How does a binder grip a patch of helices where greasy side chains sit right beside amides and charges? It has to cover the nonpolar surface, and any polar group it buries along the way needs a partner to replace the water it loses. That is the problem posed by our target, an Hpt domain-containing protein from Planctomycetota, and our binder is a nanobody.

The target's sequence: MADQSSRPGSGPIHSEFAGDPEMKELIELFLSELPQRIESINAAFRDGDAATLTRLTHQLRGASAGYGFPTLGSAAGEIEDRLRTLGKAAAPLALAKVSAEVNTLIDLCRRASAA

The starting nanobody: QVQLQESGGGLVQPGGSLTLSCAASGYTGSIQTMGWFRQAPGKENEGVAAILGRTDATTYADSVKGRFTISRDNAKDTVYLRMNSLKPEDTAIYYCASITLDLRSGYIFTYWGQGTQVTVSS

Backbone model:
Amino acid sequence: MADQSSRPGSGPIHSEFAGDPEMKELIELFLSELPQRIESINAAFRDGDAATLTRLTHQLRGASAGYGFPTLGSAAGEIEDRLRTLGKAAAPLALAKVSAEVNTLIDLCRRASAA
Amino acid sequence: QVQLQESGGGLVQPGGSLTLSCAASGYTGSIQTMGWFRQAPGKENEGVAAILGRTDATTYADSVKGRFTISRDNAKDTVYLRMNSLKPEDTAIYYCASITLDLRSGYIFTYWGQGTQVTVSS
């Protein structure tokens, strides 16, 4: 049940690589950038910019997997895939259909940062 | 509890006009984008028109450009869709939607109306 592994919870989430001292600084850098990524996502909603949201979720999908946050990466990927399916011509209206998923992603980012 | 209430649907002959309205109430944040979607029997939900809360910029589906106009009242809590030159293929249930950013929580909420039927038939 892979889609249920991204459900919101209350506690912090930790990198799969948290026990590797060589990954520590890289994980911390990734986590330090998450607040700005959240602000960029919010700006994309304010601007009705589905293309930018697609790009941001694509980038977060790859970075999250690389730094050991598979749940975050899967949540970002789900949004990216849905936006591509909905197409460019429905740009502002595509955002209406993914807002719940974006809130899940924001929650996961906050829980990763809280660790 | 945000509520969106559509009105103005009905039966109209081809070439006719209707204006839909959507009144929003009960919101706790700023409304960012409001728009209209439609679903015809056996078809996927289709975005029709949207107006951005920040800039009032408008966008339209290609199938309705030049015939439909979205607008918003000065209080920004009511959105209108003026539909001219209606065709049978415009027959659908029309839904209002709003996308709201809650500045306190940072979460994004989408709210949907219950729908209003538009039927274009002789």
């Amino acid at each position: 049940m892979a889609d249920q592994s991204s459900r919101p919870g209350s506690g912090p989430i930790h990198s799969e690589f948290a026990g590797d001292p060589e990954m520590k600084e890289l994980i911390e850098l990734f986590l330090s950038e998450l607040p700005q990524r959240i602000e960029s996502i919010n700006a994309a909603f304010r601007d009705g910019d589905a293309a930018t949201l697609t790009r941001l979720t694509h980038q977060l999908r790859g970075a999250s997997a690389g730094y050991g946050f598979p749940t975050l990466g899967s949540a970002a990927g789900e949004i990216e895939d849905r936006l591509r399916t909905l197409g460019k011509a429905a740009a502002p209206l595509a955002l209406a259909k993914v807002s719940a998923e974006v809130n899940t992603l924001i929650d996961l980012c906050r829980r990763a940062s809280a660790a | 509890q945000v509520q969106l209430q559509e009105s103005g649907g009905g039966l109209v002959q081809p070439g006719g006009s209707l204006t839909l309205s959507c009144a929003a109430s009960g919101y706790t944040g700023s409304i960012q984008t409001m728009g209209w979607f439609r679903q015809a029997p056996g078809k996927e939900n289709e975005g029709v028109a949207a107006i951005l809360g920040r800039t009032d910029a408008t966008t339209y589906a290609d199938s309705v450009k030049g015939r439909f106009t979205i607008s918003r009242d000065n209080a920004k809590d009511t959105v209108y869709l003026r539909m001219n030159s209606l065709k049978p293929e415009d027959t659908a249930i029309y839904y209002c939607a709003s996308i709201t950013l809650d500045l306190r929580s940072g979460y994004i909420f989408t709210y949907w109306g219950q729908g209003t039927q538009v039927t274009v038939s002789s």

Every effect here rests on a model's assessment of a predicted interface, so structures and outcomes alike are computed, not measured. Numbering runs sequentially along each chain, with no antibody scheme. Mutations are always in the nanobody, and each candidate is built on, and compared with, the best design so far, the current lead.

## Candidate 1: L52V

We begin in CDR2, where L52 only grazes the target's D47 and G48. With L52V, the nanobody is predicted to bind more tightly, and this becomes the current lead. The valine brushes the same two residues and the target's R46. A shorter side chain may fit this edge more comfortably, but such light contacts explain little.

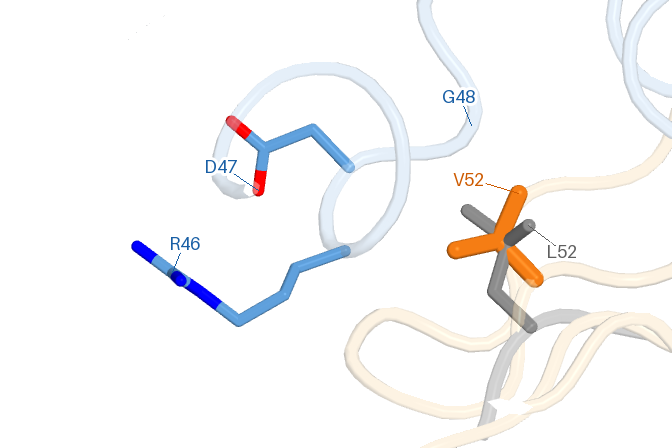
L52V beside the target's R46, D47 and G48, with the old side chain in gray, the new one in orange and target residues in blue. The close-ups each come from a single predicted structure, whose polar contacts are dashed; a bond that most other predictions lack is treated as absent in the text.

## Candidate 2: R54S

Also in CDR2, R54 forms a salt bridge with the target's D47. R54S leaves predicted affinity about the same, so the current lead stays. Serine just skims the target's R46 and D47, and the nanobody's L101 loses its packing against R46. The bridge seems to be worth little, perhaps because water competes for both charges.

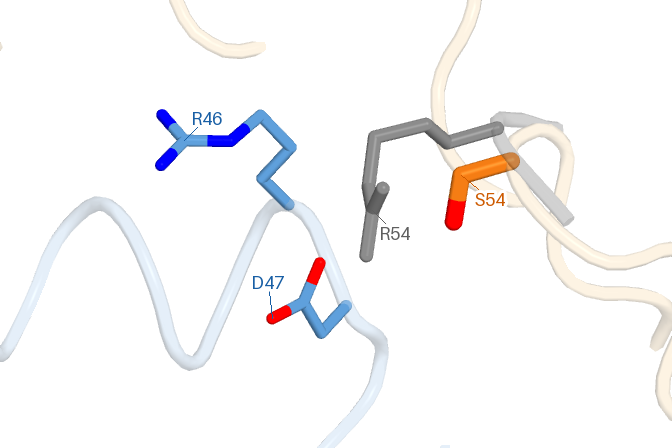
R54S with the target's R46 and D47.

## Candidate 3: G106L+I108L

In CDR3, G106 lies lightly against the target's N42, I106 and R110, while I108 packs against the target's F45 and S99 and hydrogen-bonds through its backbone to N103. G106L+I108L is far less likely to bind, by the model, and is dropped. No reliable pose emerges, so we have no new contacts to read. Crowding is plausible, but this pair cannot tell us which mutation is responsible.

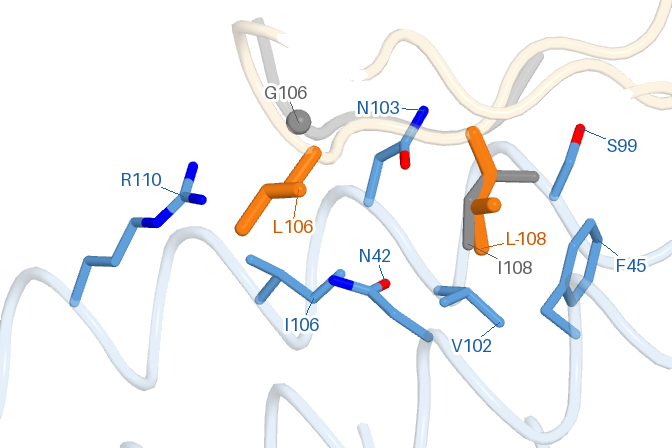
G106L+I108L among the target's N42, F45, N103 and I106.

## Candidate 4: L103E

L103, in CDR3, has no consistent contact with the target. L103E brings a large predicted gain and becomes the current lead. The glutamate forms a salt bridge with the target's R46. Elsewhere, the nanobody's Q32 now reaches the target's F45, and its framework N45 gains a hydrogen bond to the target's K97. The likely reason is that an idle hydrophobic residue has become a counter-charge for an arginine the nanobody already leans on.

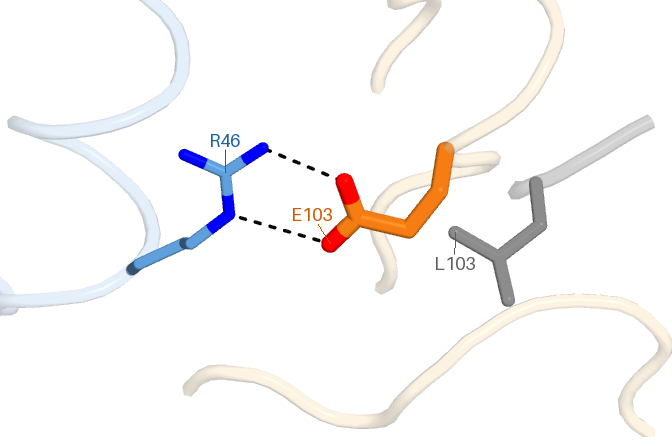
L103E and the target's R46.

## Candidate 5: Q32V+S105T

Q32, in CDR1, rests on the target's F45 and R46, and the backbone of S105, in CDR3, hydrogen-bonds to the target's R110. Predicted affinity is higher for Q32V+S105T, and both mutations go into the current lead. Both positions keep their contacts. The nanobody's G106 gains a backbone hydrogen bond to the target's N42, while V52 comes off the target's G48. Valine may suit the aromatic ring better, or threonine may steady the loop; we cannot divide the credit.

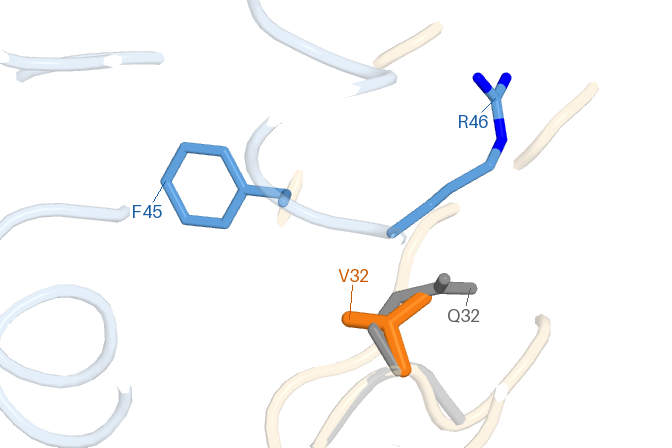
Q32V, one of the two mutations, against the target's F45 and R46.

## Candidate 6: G106V+Y107W

G106 now has that backbone bond to the target's N42. Its neighbor Y107 lies on the target's N103 and I106 and hydrogen-bonds to R110. For G106V+Y107W we see a large predicted loss, and we keep neither. Valine makes only glancing contacts, without the N42 bond, and tryptophan retains just N103. The nanobody's T33 picks up the target's P92. Added bulk at either position could be pushing the loop out of place.

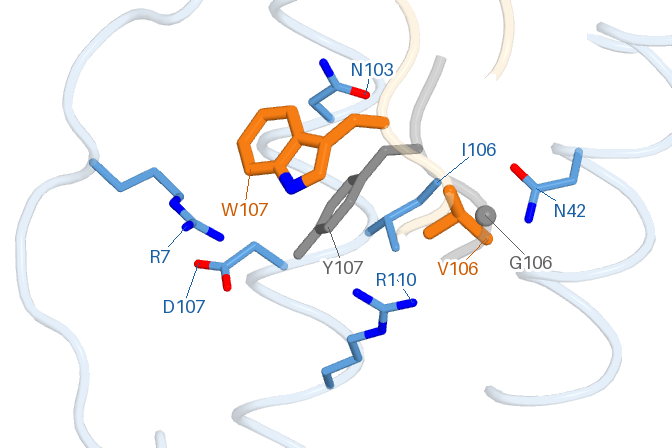
G106V+Y107W near the target's N42, N103, I106 and R110.

## Candidate 7: R54S

R54 still pairs with the target's D47, and R54S now appears on the updated lead. Predicted binding is essentially unchanged, and arginine stays. This time serine hydrogen-bonds to the backbone of the target's R46, which may offset the missing bridge. In two backgrounds, then, this charge pair looks dispensable.

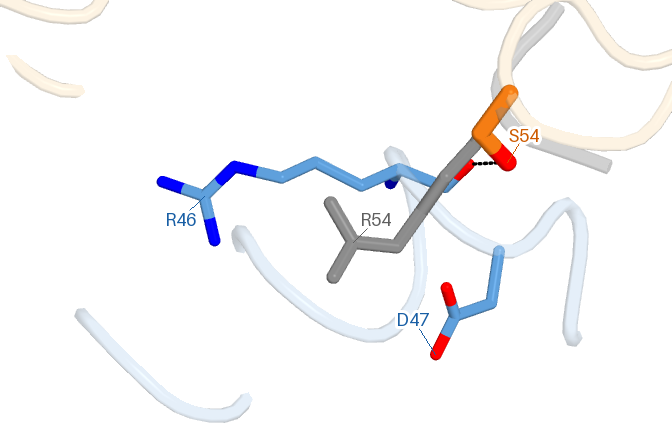
R54S alongside the target's R46 and D47.

## Candidate 8: T59I+L101V

T59, in CDR2, sits on the target's P92, and L101, in CDR3, lies against the target's N42 and R46. T59I+L101V is predicted to bind more weakly and is set aside. Isoleucine adds contact with the target's A90, but valine holds only R46, and the nanobody's V32 leaves the target's F45. Thinner packing around F45 and R46 is one possible cause, though neither mutation is isolated.

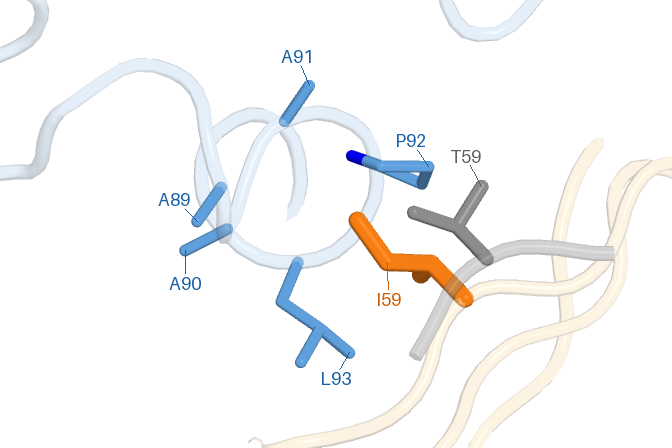
T59I, one of the two mutations, by the target's A90 and P92.

## Candidate 9: I108L

Here I108L comes alone. Recall that I108 covers the target's F45 and S99, with a backbone bond to N103. Predicted affinity is lower, so isoleucine stays. Leucine keeps F45 and the backbone bond but trades S99 for the target's V102, and the nanobody's I99 loses F45. Moving one methyl group apparently disturbs the shared packing on that ring. The loss is milder than in candidate 3, suggesting that G106L contributed there.

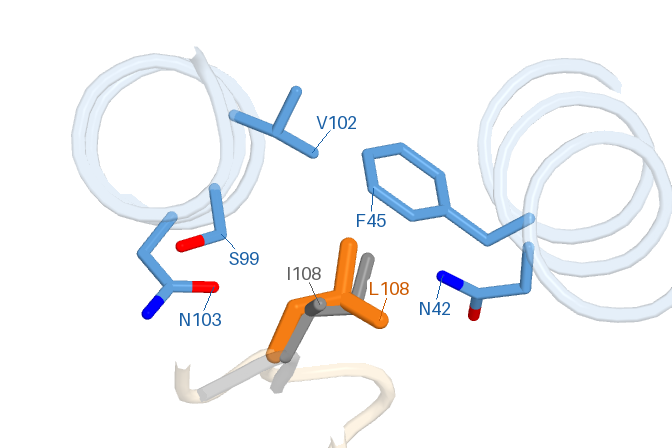
I108L with the target's F45, S99, V102 and N103.

## Candidate 10: T110V

T110, in CDR3, packs against the target's A96 and hydrogen-bonds both to that residue's backbone and to S99. T110V gives a predicted loss and is not kept. Valine still touches A96, and the nanobody's I108 gains the target's V102, but both hydrogen bonds are gone. Since valine has nearly the shape of threonine, the missing hydroxyl is the likely cause.

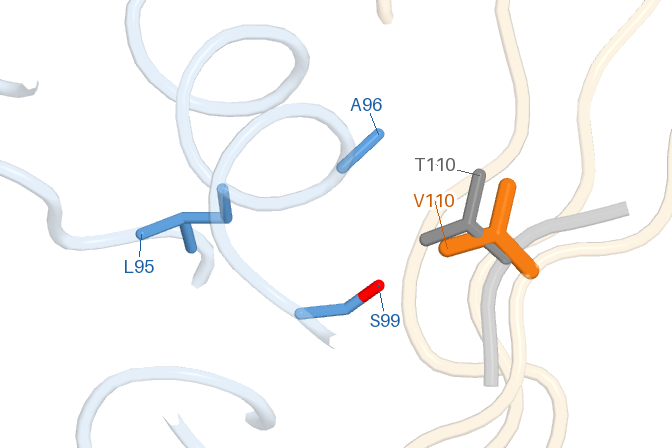
T110V facing the target's L95, A96 and S99.

## Candidate 11: L101R

L101R replaces the leucine that rests on the target's N42 and R46. By the model, this candidate is much less likely to bind, and the current lead stands. The new arginine puts positive charge next to R46, and the nanobody's E103 loses its bridge to that residue. V32 also loses the target's F45, and V52 the target's D47. Repulsion, on top of lost packing, probably unsettles the whole patch.

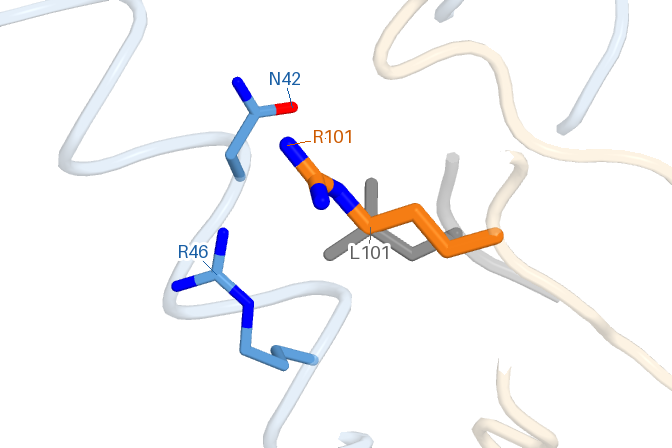
L101R near the target's N42 and R46.

## Candidate 12: I99L

I99, in CDR3, nestles against the target's F45, L95 and A96, a wholly nonpolar set. I99L is predicted to bind more weakly, and we retain isoleucine. Leucine touches the same three residues, so the contacts do not explain the result. Isoleucine's branching may simply fit the space or the backbone better.

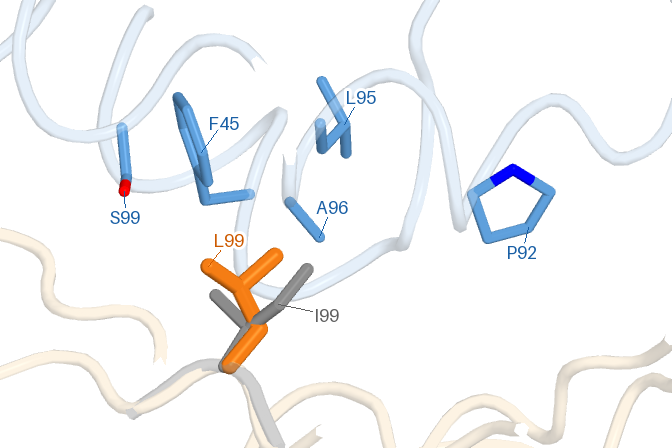
I99L against the target's F45, L95 and A96.

## Candidate 13: L101T

L101T puts a small polar residue in place of the leucine on the target's N42 and R46. Predicted affinity is much lower, and the mutation is discarded. Threonine finds no lasting contact. The nanobody's E103 loses its bridge to R46, V32 loses the target's F45, and framework F37 loses the target's A96. No charge is added here, so leucine's nonpolar bulk itself seems to matter, perhaps by holding R46 where the glutamate can reach it.

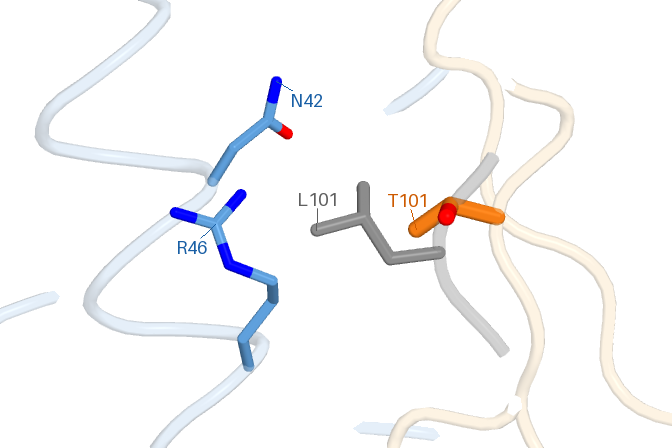
L101T with the target's N42 and R46.

## Candidate 14: I99K

I99K introduces a charge where isoleucine meets the target's F45, L95 and A96. The result is a large predicted loss, leaving the current lead in place. The model cannot place this nanobody with confidence. Presumably lysine would have to shed its water in a nonpolar site with no counter-charge.

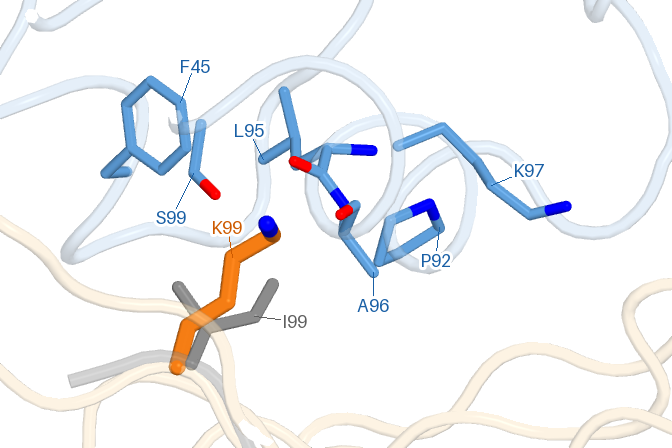
I99K laid onto the current lead's pose, near the target's F45, L95 and A96.

## Candidate 15: Y107K

Y107 spans the target's N103 and I106 and hydrogen-bonds to R110. With Y107K the nanobody is less likely to bind, by the model, so tyrosine stays. Lysine keeps only N103 and forms no bridge to the target's nearby D107. The nanobody's A50 and I108 gain the target's P92 and V102, respectively, without making up the difference. Tyrosine probably suits this spot by offering both a flat face and a hydroxyl.

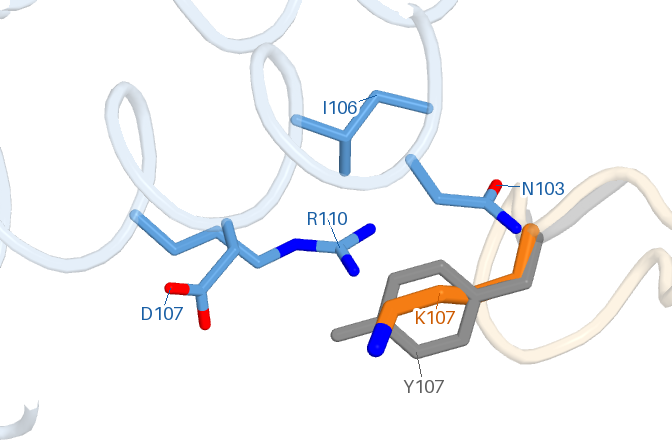
Y107K beside the target's N103, I106, D107 and R110.

## Candidate 16: I99Q

I99Q brings a neutral amide to the position touching the target's F45, L95 and A96. Predicted affinity falls, and it is not carried forward. Glutamine keeps F45 and hydrogen-bonds to the backbone of L95, but no longer packs on L95 or A96, and the nanobody's V32 slips off F45. One hydrogen bond seems a poor exchange for that nonpolar fit.

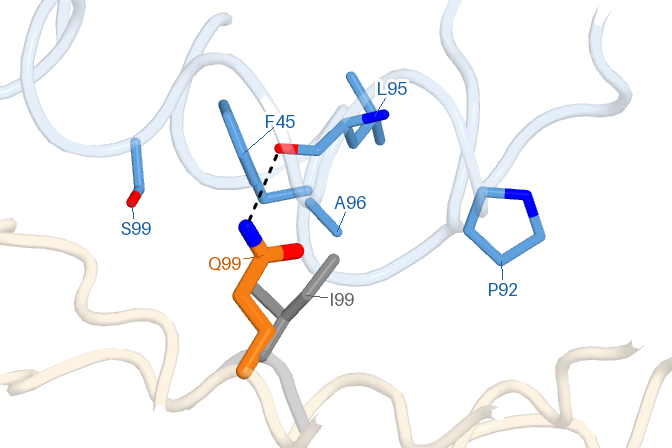
I99Q among the target's F45, L95 and A96.

## Candidate 17: V32W

V32W enlarges the CDR1 residue that touches the target's F45 and R46. This candidate is predicted to bind far more weakly, and valine remains. Tryptophan keeps both contacts, but the nanobody's L101 loses the target's N42 and R46, and E103 loses its salt bridge. The big ring probably makes room for itself at CDR3's expense.

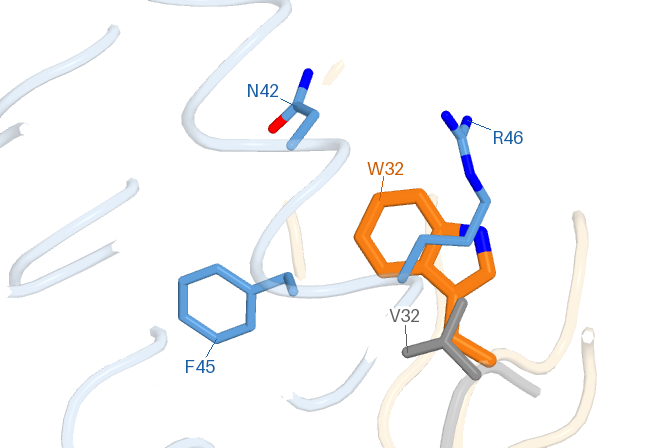
V32W by the target's N42, F45 and R46.

## Candidate 18: G106T

G106T changes only the glycine whose backbone bonds to the target's N42. The predicted loss is large, and we keep glycine. Threonine hydrogen-bonds to the target's R110, but the N42 bond is gone. All three candidates with a side chain here fare far worse, and this one isolates the position. The loop likely needs glycine's small size or backbone freedom to lie close to the target.

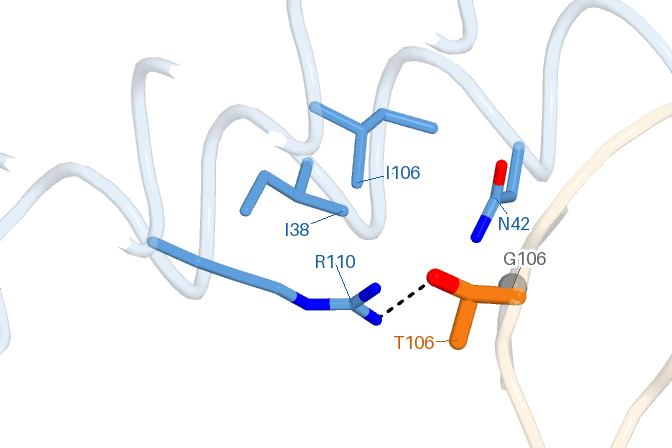
G106T with the target's N42, I106 and R110.

## Candidate 19: L101I

L101I swaps the leucine on the target's N42 and R46 for its isomer. There is no appreciable change in predicted affinity, and the current lead keeps leucine. Isoleucine packs against R46 alone, and the E103 bridge survives. So the N42 contact seems optional here, provided a nonpolar side chain of this size supports R46.

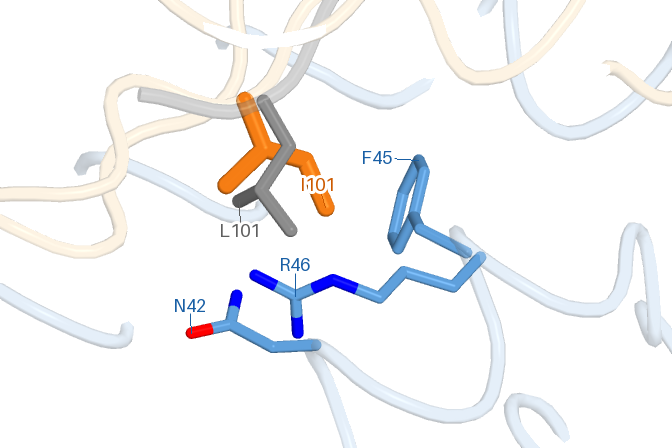
L101I near the target's N42, F45 and R46.

## What this target wants

The best design overall is candidate 5, carrying Q32V+L52V+L103E+S105T. It is predicted to bind far more tightly than the starting nanobody, and the model is confident of its interface.

Its sequence: QVQLQESGGGLVQPGGSLTLSCAASGYTGSIVTMGWFRQAPGKENEGVAAIVGRTDATTYADSVKGRFTISRDNAKDTVYLRMNSLKPEDTAIYYCASITLDERTGYIFTYWGQGTQVTVSS

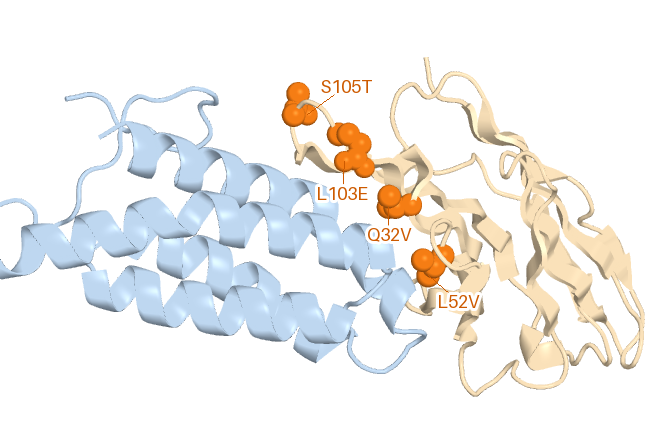
The final complex, with the target in pale blue, the nanobody in pale orange and side chains that differ from the start as orange spheres.

The predictions favor a closely fitted nonpolar cluster on the target's F45, with isoleucine at nanobody positions 99 and 108 and a compact residue such as valine at 32. For the target's R46, they favor leucine or isoleucine at 101 together with glutamate at 103.

Along the rest of CDR3, they favor glycine at 106 for its backbone bond to the target's N42, tyrosine at 107 for the target's N103, I106 and R110, and threonine at 110 for its hydroxyl bonds to the target's A96 and S99. In CDR2, valine is preferred to leucine at 52, while 54 takes arginine or serine. The nanobody's F37 and A50 pack on the target's L93, but no candidate tests them.

What the predictions disfavor is polarity or charge at 99, a positive or small polar residue at 101, great bulk at 32, a side chain at 106, and loss of the hydroxyl at 110. Around the target's F45, even exchanging isoleucine for leucine carries a predicted cost, so match the shape as well as the chemistry.